The nanobody covered a mostly helical surface on a bAvd-like domain-containing protein from Eubacterium. One stretch near the start of the target chain and another near its end formed the site, where lysines and acidic side chains lay among tyrosines, an alanine and an isoleucine.

Target sequence: MTESRTLQKIKDMIAYANKALLHFPKIERGGMVQEIKQSMYHLLRLCIQCDQKFYKKNTLQEMSTEKEYIQSLIGIAANRDHKYLDMKKYEIWSNYLVEIGKLIGARMRAESKKS

Starting nanobody: QVQLVESGGGLVQAGGSLRLSCAVSGRIDSIYTVGWFRQAPGKEREFVAGISWKGGSTYVADSAKGRFTISRDNAKNSVYLQMDSLKPEDTALYYCAAEFMSRSKITTDEEFYLYWGQGTQVTVSS

Predicted complex (target, then binder):
């Protein structure tokens, strides 16, 4: 049973994120930390569903939206007023999301070739 | 997931040699770089040497240049740190770590290394 490259990269992002989220204030544990974790776990679940389906278009679109949502949340966490993420951590996390986005895009292009 | 397990640490006299091994298992085809770091008591963890997984290029920190050599054995999925001409200041806990982000150069910044081993102790007596 071979995991897709997309699934592997999502798991790697989550592993990184768990380290970065430790630096968030305790007050955010039930707030922004929970929201980011739930979104990442949802992306993971969507990817598992996608890997099990023949027709993947709708699930790939949901994955793309969820990835952009996670990108937006970490942008909020890194902004000048919150500073829950420093710029290095934001860059590292964003690089994982960029790689995931590239993998989703490649799969969307492959899916569009199915008649 | 990737697991890294270090071995080969021990006590050695100054001027001696030691070879550390890092056994890599799991999703190894996703690795871009394996690096060795060390942490002496009371000091920050520092980069020692790294090797690119695909290309086999290496980079050794200035403090270890000429004395340490990093290599890999693809058949055993292992990375080795050959440490020669050891000095007491090389005493540290040595970790191997893996980076999963594509890069043009081996990074010396530990924050880019995602998965870490438990470490192996190297003690160099004078």
């Amino acid at each position: 049973m071979t995991e897709s490259r997309t699934l592997q990269k999502i798991k790697d992002m989550i592993a990184y994120a768990n380290k970065a989220l430790l630096h968030f204030p305790k007050i955010e544990r039930g707030g922004m930390v929970q929201e980011i974790k739930q979104s990442m776990y949802h992306l993971l679940r969507l990817c598992i569903q996608c890997d099990q389906k023949f027709y993947k278009k709708n699930t790939l679109q949901e994955m793309s939206t969820e990835k952009e949502y996670i990108q937006s949340l970490i942008g909020i966490a890194a902004n000048r007023d919150h500073k829950y993420l420093d710029m290095k951590k934001y860059e590292i996390w964003s690089n994982y999301l960029v790689e995931i986005g590239k993998l989703i895009g490649a799969r969307m292009r492959a899916e569009s070739k199915k008649s | 997931q990737v697991q890294l397990v270090e071995s080969g640490g021990g006590l050695v006299q100054a001027g001696g040699s030691l070879r550390l091994s890092c056994a890599v298992s799991g999703r190894i085809d996703s690795i871009y770089t394996v690096g060795w770091f060390r942490q002496a008591p009371g000091k920050e963890r520092e980069f020692v040497a790294g090797i690119s997984w695909k290309g086999g290029s290496t980079y050794v920190a200035d403090s270890a240049k000429g004395r340490f050599t990093i290599s890999r054995d693809n058949a055993k999925n292992s990375v080795y740190l050959q440490m020669d001409s050891l000095k007491p200041e090389d005493t540290a806990l040595y970790y191997c770590a893996a980076e999963f982000m594509s890069r043009s150069k081996i990074t010396t910044d530990e924050e880019f290394y995602l998965y870490w081993g438990q470490g192996t102790q190297v003690t160099v007596s004078s």

All structures and changes in binding came from computation, not measurement. Numbering runs sequentially along each chain, without an antibody scheme. At the outset, the binder reached the target mainly through CDR3, with Arg27 of CDR1 resting against target Gln8.

The first design put isoleucine in place of the binder's Glu99, in CDR3, and scored far above the starting nanobody. Neither side chain made a lasting contact with the target, so the contacts did not explain the gain. Removing the charge may have favored a useful loop conformation. This design became the running best.

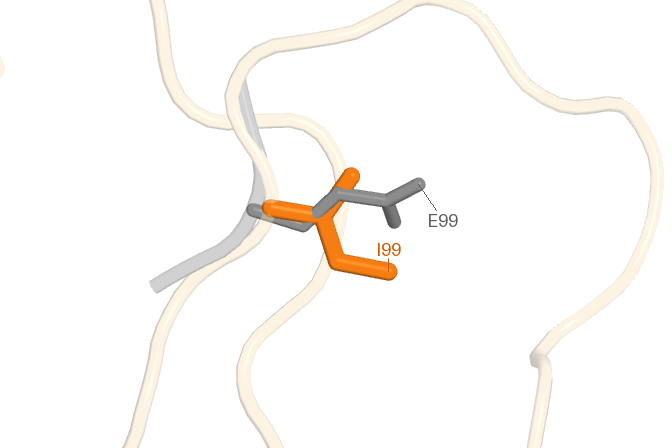
Isoleucine in place of binder Glu99, with the old side chain gray and the new one orange; target residues, blue in the close-ups, are too distant to appear here. In every panel, a dashed line is a polar contact in that particular model; only those that persist from model to model count as bonds in the text.

Alanine in place of Leu114, in CDR3, ranked far worse than the running best. The leucine had nestled against target Asp12, Ala15 and Tyr16, with a backbone hydrogen bond to target Lys19. With alanine, the binder could not be placed reliably, perhaps because a methyl group covered too little of that patch.

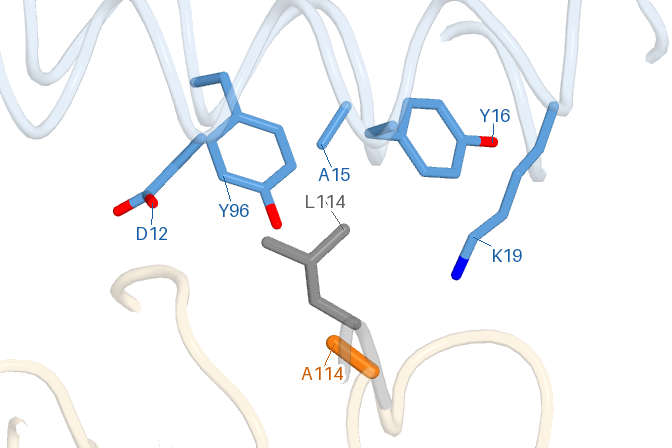
Alanine in place of Leu114, beside target Asp12, Ala15, Tyr16 and Lys19.

A design combining alanine in place of Ser30 in CDR1 with isoleucine in place of Phe100, leucine in place of Asp109 and glycine in place of Phe112 in CDR3 scored far below the running best. Ile100 lay against target Asp12 and Tyr96 but lost the backbone hydrogen bond to Lys9. Leu109 still met target Lys88, without the salt bridge, and Gly112 only grazed target Ile92, which the phenyl ring had covered. Ala30 gave up a faint contact with target Gln8. Any of these losses could have contributed.

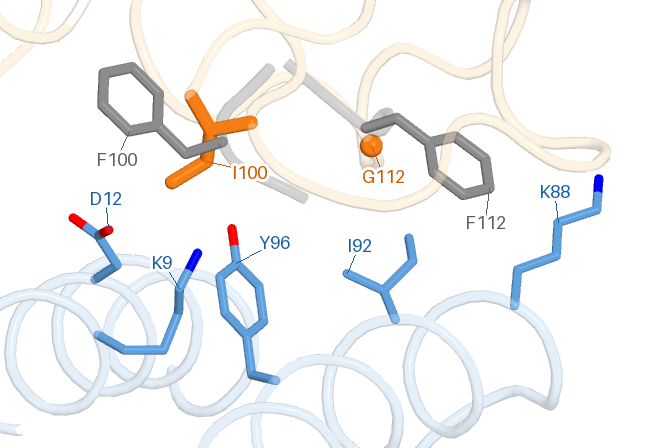
Isoleucine in place of Phe100 and glycine in place of Phe112, with target Lys9, Asp12, Ile92 and Tyr96.

With valine in place of Leu114, the binder ranked far worse. No dependable binding arrangement emerged to compare with leucine's fit against target Asp12, Ala15 and Tyr16. Valine is also hydrophobic, but it is shorter and branches nearer the backbone, which suggested that nonpolar character alone was insufficient.

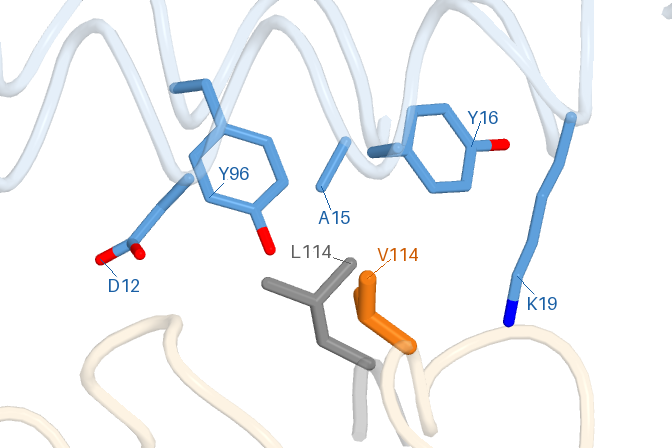
Valine in place of Leu114, near target Asp12, Ala15, Tyr16 and Lys19.

Tryptophan in place of Leu114 was expected to hurt binding greatly. The binder's position was again uncertain. The rigid indole may have been too bulky for the space that leucine occupied beside target Ala15 and Tyr16.

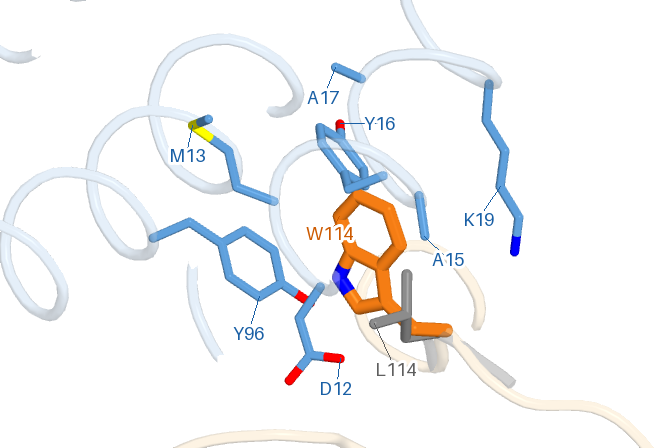
Tryptophan in place of Leu114, overlaid on the earlier design's pose, with target Asp12, Ala15, Tyr16 and Lys19.

Proline in place of Phe100 scored about level with the running best. It preserved the backbone hydrogen bond to target Lys9 and added packing against Asp12 and Tyr96. Elsewhere, target Ile92 gained contact with binder Glu111 and lost it with binder Met101. The aromatic ring appeared dispensable, but the mutation was not adopted in this round.

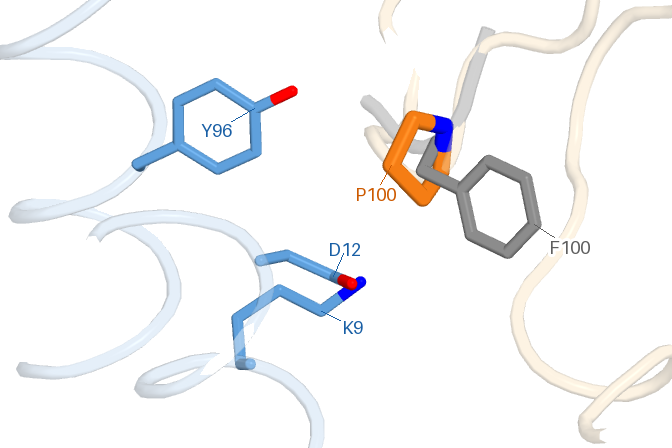
Proline in place of Phe100, among target Lys9, Asp12 and Tyr96.

The design with glutamine in place of Glu111, in CDR3, ranked worse. Glutamate had leaned on target Lys88 and formed a salt bridge with Lys89, whereas the neutral amide only brushed those lysines, Tyr16 and Ile92. Binder Asp109 also lost its packing against Lys88. Since glutamine is similar in size, the missing charge was the likely cause.

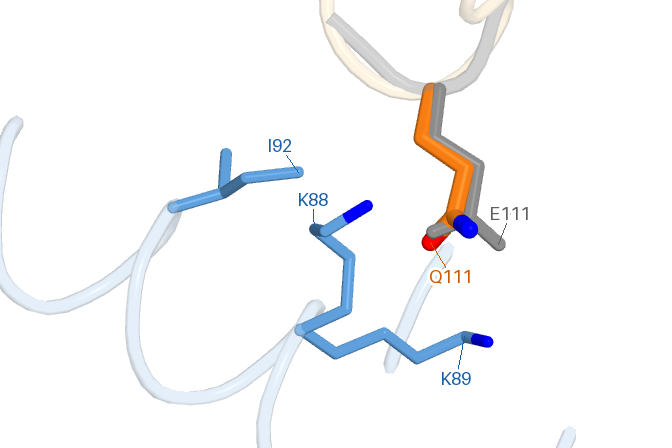
Glutamine in place of Glu111, with target Lys88, Lys89 and Ile92.

Proline in place of Phe100, tryptophan in place of Ser102, aspartate in place of Glu111 and tryptophan in place of Phe112, all in CDR3, together scored far below the running best. Pro100 made the same contacts as before, and Trp112 spread across target Glu91, Ile92 and Asn95. However, Trp102 lost serine's backbone hydrogen bond to target Glu99, and the shorter Asp111 paired with target Lys88 instead of Lys89. The binder shifted, and its Met101 came away from Ile92. No single mutation could be blamed.

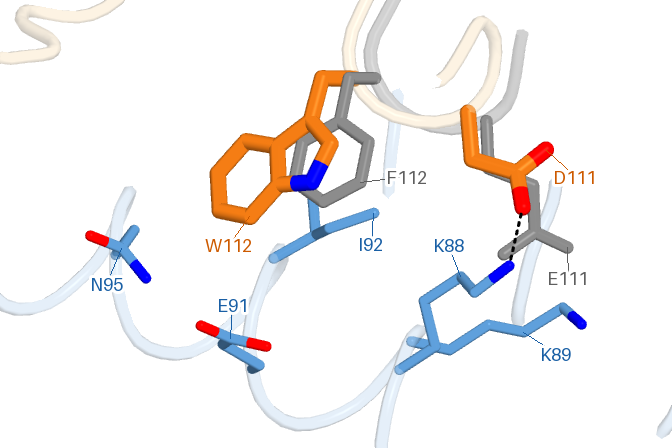
Aspartate in place of Glu111 and tryptophan in place of Phe112, with target Lys88, Lys89, Glu91, Ile92 and Asn95.

Glutamine in place of Asp109 was expected to hurt. The aspartate had both packed against target Lys88 and formed a salt bridge with it, while glutamine offered only a hydrogen bond. This lysine-bearing part of the target seemed to prefer an acidic partner.

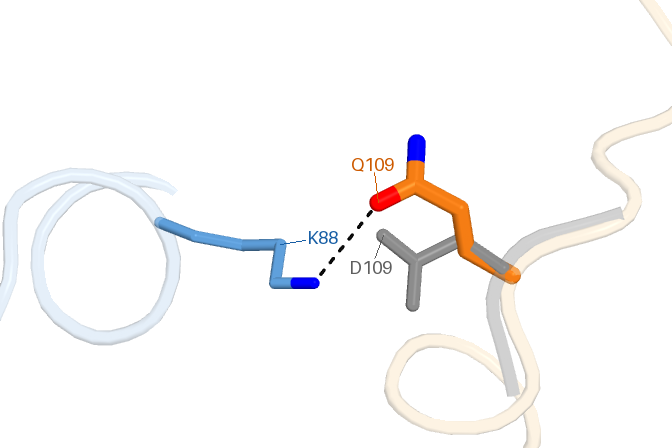
Glutamine in place of Asp109, next to target Lys88.

Leucine in place of Met101, in CDR3, ranked better. Methionine had lain against target Ile92, Asn95 and Tyr96, and leucine retained only Asn95 and Tyr96, so added contact did not account for the gain. A less flexible side chain may have settled more readily there. Leu101 joined Ile99 in the running best.

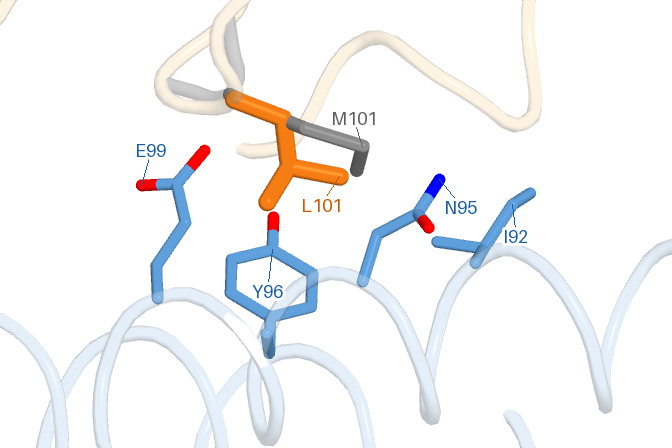
Leucine in place of Met101, with target Ile92, Asn95, Tyr96 and Glu99.

Proline in place of Phe100, arginine in place of Ser102, leucine in place of Arg103 and tryptophan in place of Phe112, all in CDR3, together scored above the running best. Pro100 added packing against target Asp12 and Tyr96 while holding its bond to Lys9, and Arg102 kept the backbone hydrogen bond to target Glu99. Leu103 skimmed target Asn95, where arginine had lacked a stable partner. Trp112 left target Lys88 but stayed on Ile92 and reached Glu91 and Asn95. Binder Leu101 gained contact with target Glu99, while binder Leu114 and Tyr115 lost contact with target Tyr96 and Ala15, respectively. Broader packing at positions 100 and 112 may have helped, though the gain belonged to the set, and all four mutations were carried forward.

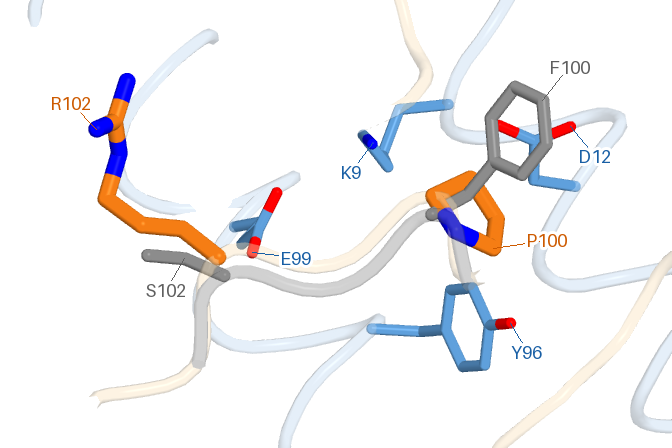
Proline in place of Phe100 and arginine in place of Ser102, with target Lys9, Asp12, Tyr96 and Glu99.

A design with arginine in place of Ser30, valine in place of Pro100, isoleucine in place of Leu103 and tyrosine in place of Asp109 ranked far worse. The complex was too uncertain for new contacts to be read. Removing the acid that paired with target Lys88 was a plausible cause, as was replacing the proline that sat against target Asp12 and Tyr96, but the effects could not be separated.

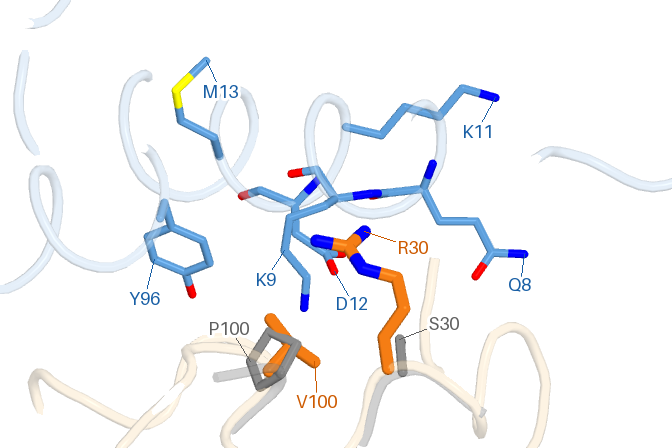
Arginine in place of Ser30 and valine in place of Pro100, overlaid on the earlier design's pose, with target Gln8, Lys9, Asp12 and Tyr96.

Glycine in place of Leu114 scored far below the running best. The backbone hydrogen bond to target Lys19 survived, but the packing against Asp12, Ala15 and Tyr16 vanished. That pointed to the importance of the leucine side chain itself, although glycine may also have loosened the loop.

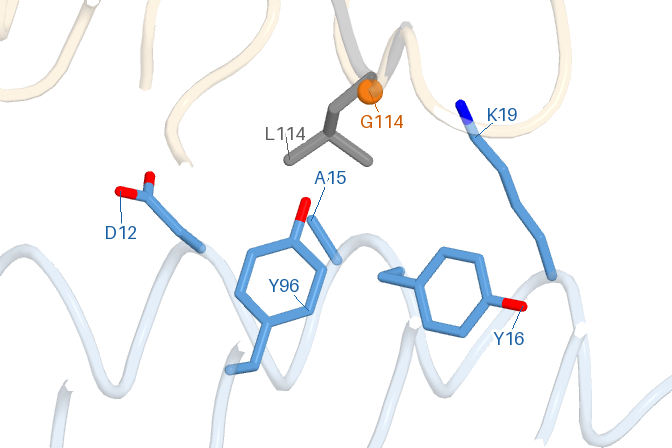
Glycine in place of Leu114, with target Asp12, Ala15, Tyr16 and Lys19.

Lysine in place of Arg27, arginine in place of Ser30 and leucine in place of Tyr32 in CDR1, together with lysine in place of Arg102 in CDR3, left the ranking about unchanged. The salt bridge to target Asp12 passed from position 27 to Arg30, and both positions touched target Gln8. Leu32 lost tyrosine's glancing contacts, while Lys102 maintained the backbone hydrogen bond to target Glu99. The interactions seemed mostly redistributed, and the running best stayed as it was.

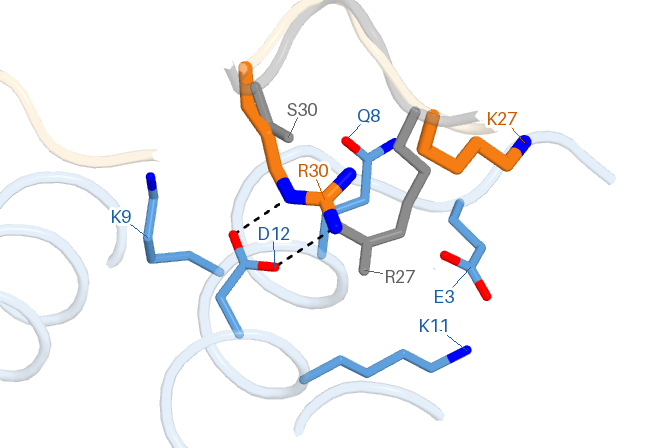
Arginine in place of Ser30 and lysine in place of Arg27, with target Gln8, Lys9, Lys11 and Asp12.

Asparagine in place of Pro100, lysine in place of Arg102, glutamine in place of Glu111 and lysine in place of Trp112 were together expected to hurt greatly. The backbone hydrogen bonds at positions 100 and 102 persisted, but Asn100 no longer rested on target Asp12 and Tyr96. Gln111 met target Lys88 and lacked the salt bridge to Lys89, while Lys112 retained only target Ile92 from tryptophan's footprint. Reduced packing and a more positive loop near the target's lysines may both have mattered.

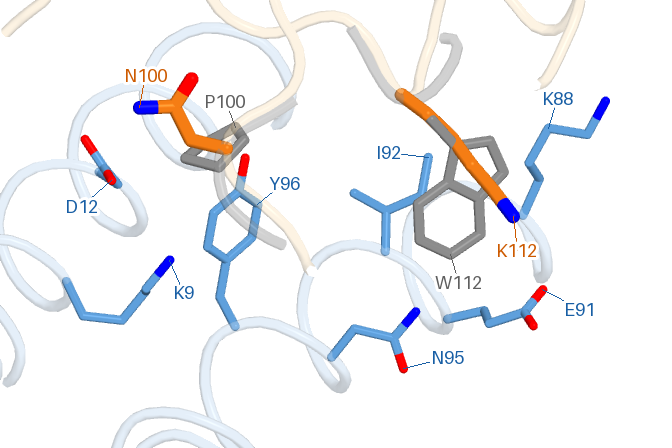
Asparagine in place of Pro100 and lysine in place of Trp112, with target Lys9, Asp12, Glu91, Ile92, Asn95 and Tyr96.

The best design overall carried Ile99, Pro100, Leu101, Arg102, Leu103 and Trp112. It ranked far better than the starting nanobody, and its interface was predicted with confidence.

Final nanobody: QVQLVESGGGLVQAGGSLRLSCAVSGRIDSIYTVGWFRQAPGKEREFVAGISWKGGSTYVADSAKGRFTISRDNAKNSVYLQMDSLKPEDTALYYCAAIPLRLSKITTDEEWYLYWGQGTQVTVSS

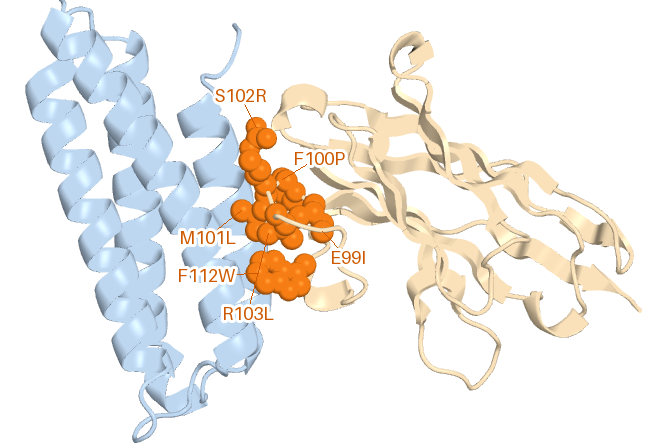
The whole final complex, with the target pale blue, the binder pale orange and side chains that differ from the start as orange spheres.

The predictions favored an interface carried by CDR3. They called for leucine at binder position 114, against target Asp12, Ala15 and Tyr16, and for acids at 109 and 111, facing target Lys88 and Lys89. Leucine was preferred to methionine at 101, over target Asn95 and Tyr96, and isoleucine was strongly preferred to glutamate at binder position 99 despite lacking a steady contact. Combined mutations gave more tentative support to an aromatic residue at 112, over target Ile92, and to residues at 100 and 102 that preserved the backbone hydrogen bonds to target Lys9 and Glu99. The changes to avoid, by these predictions, were shrinking or enlarging Leu114, neutralizing Asp109 or Glu111 and, less certainly, removing the ring at 112.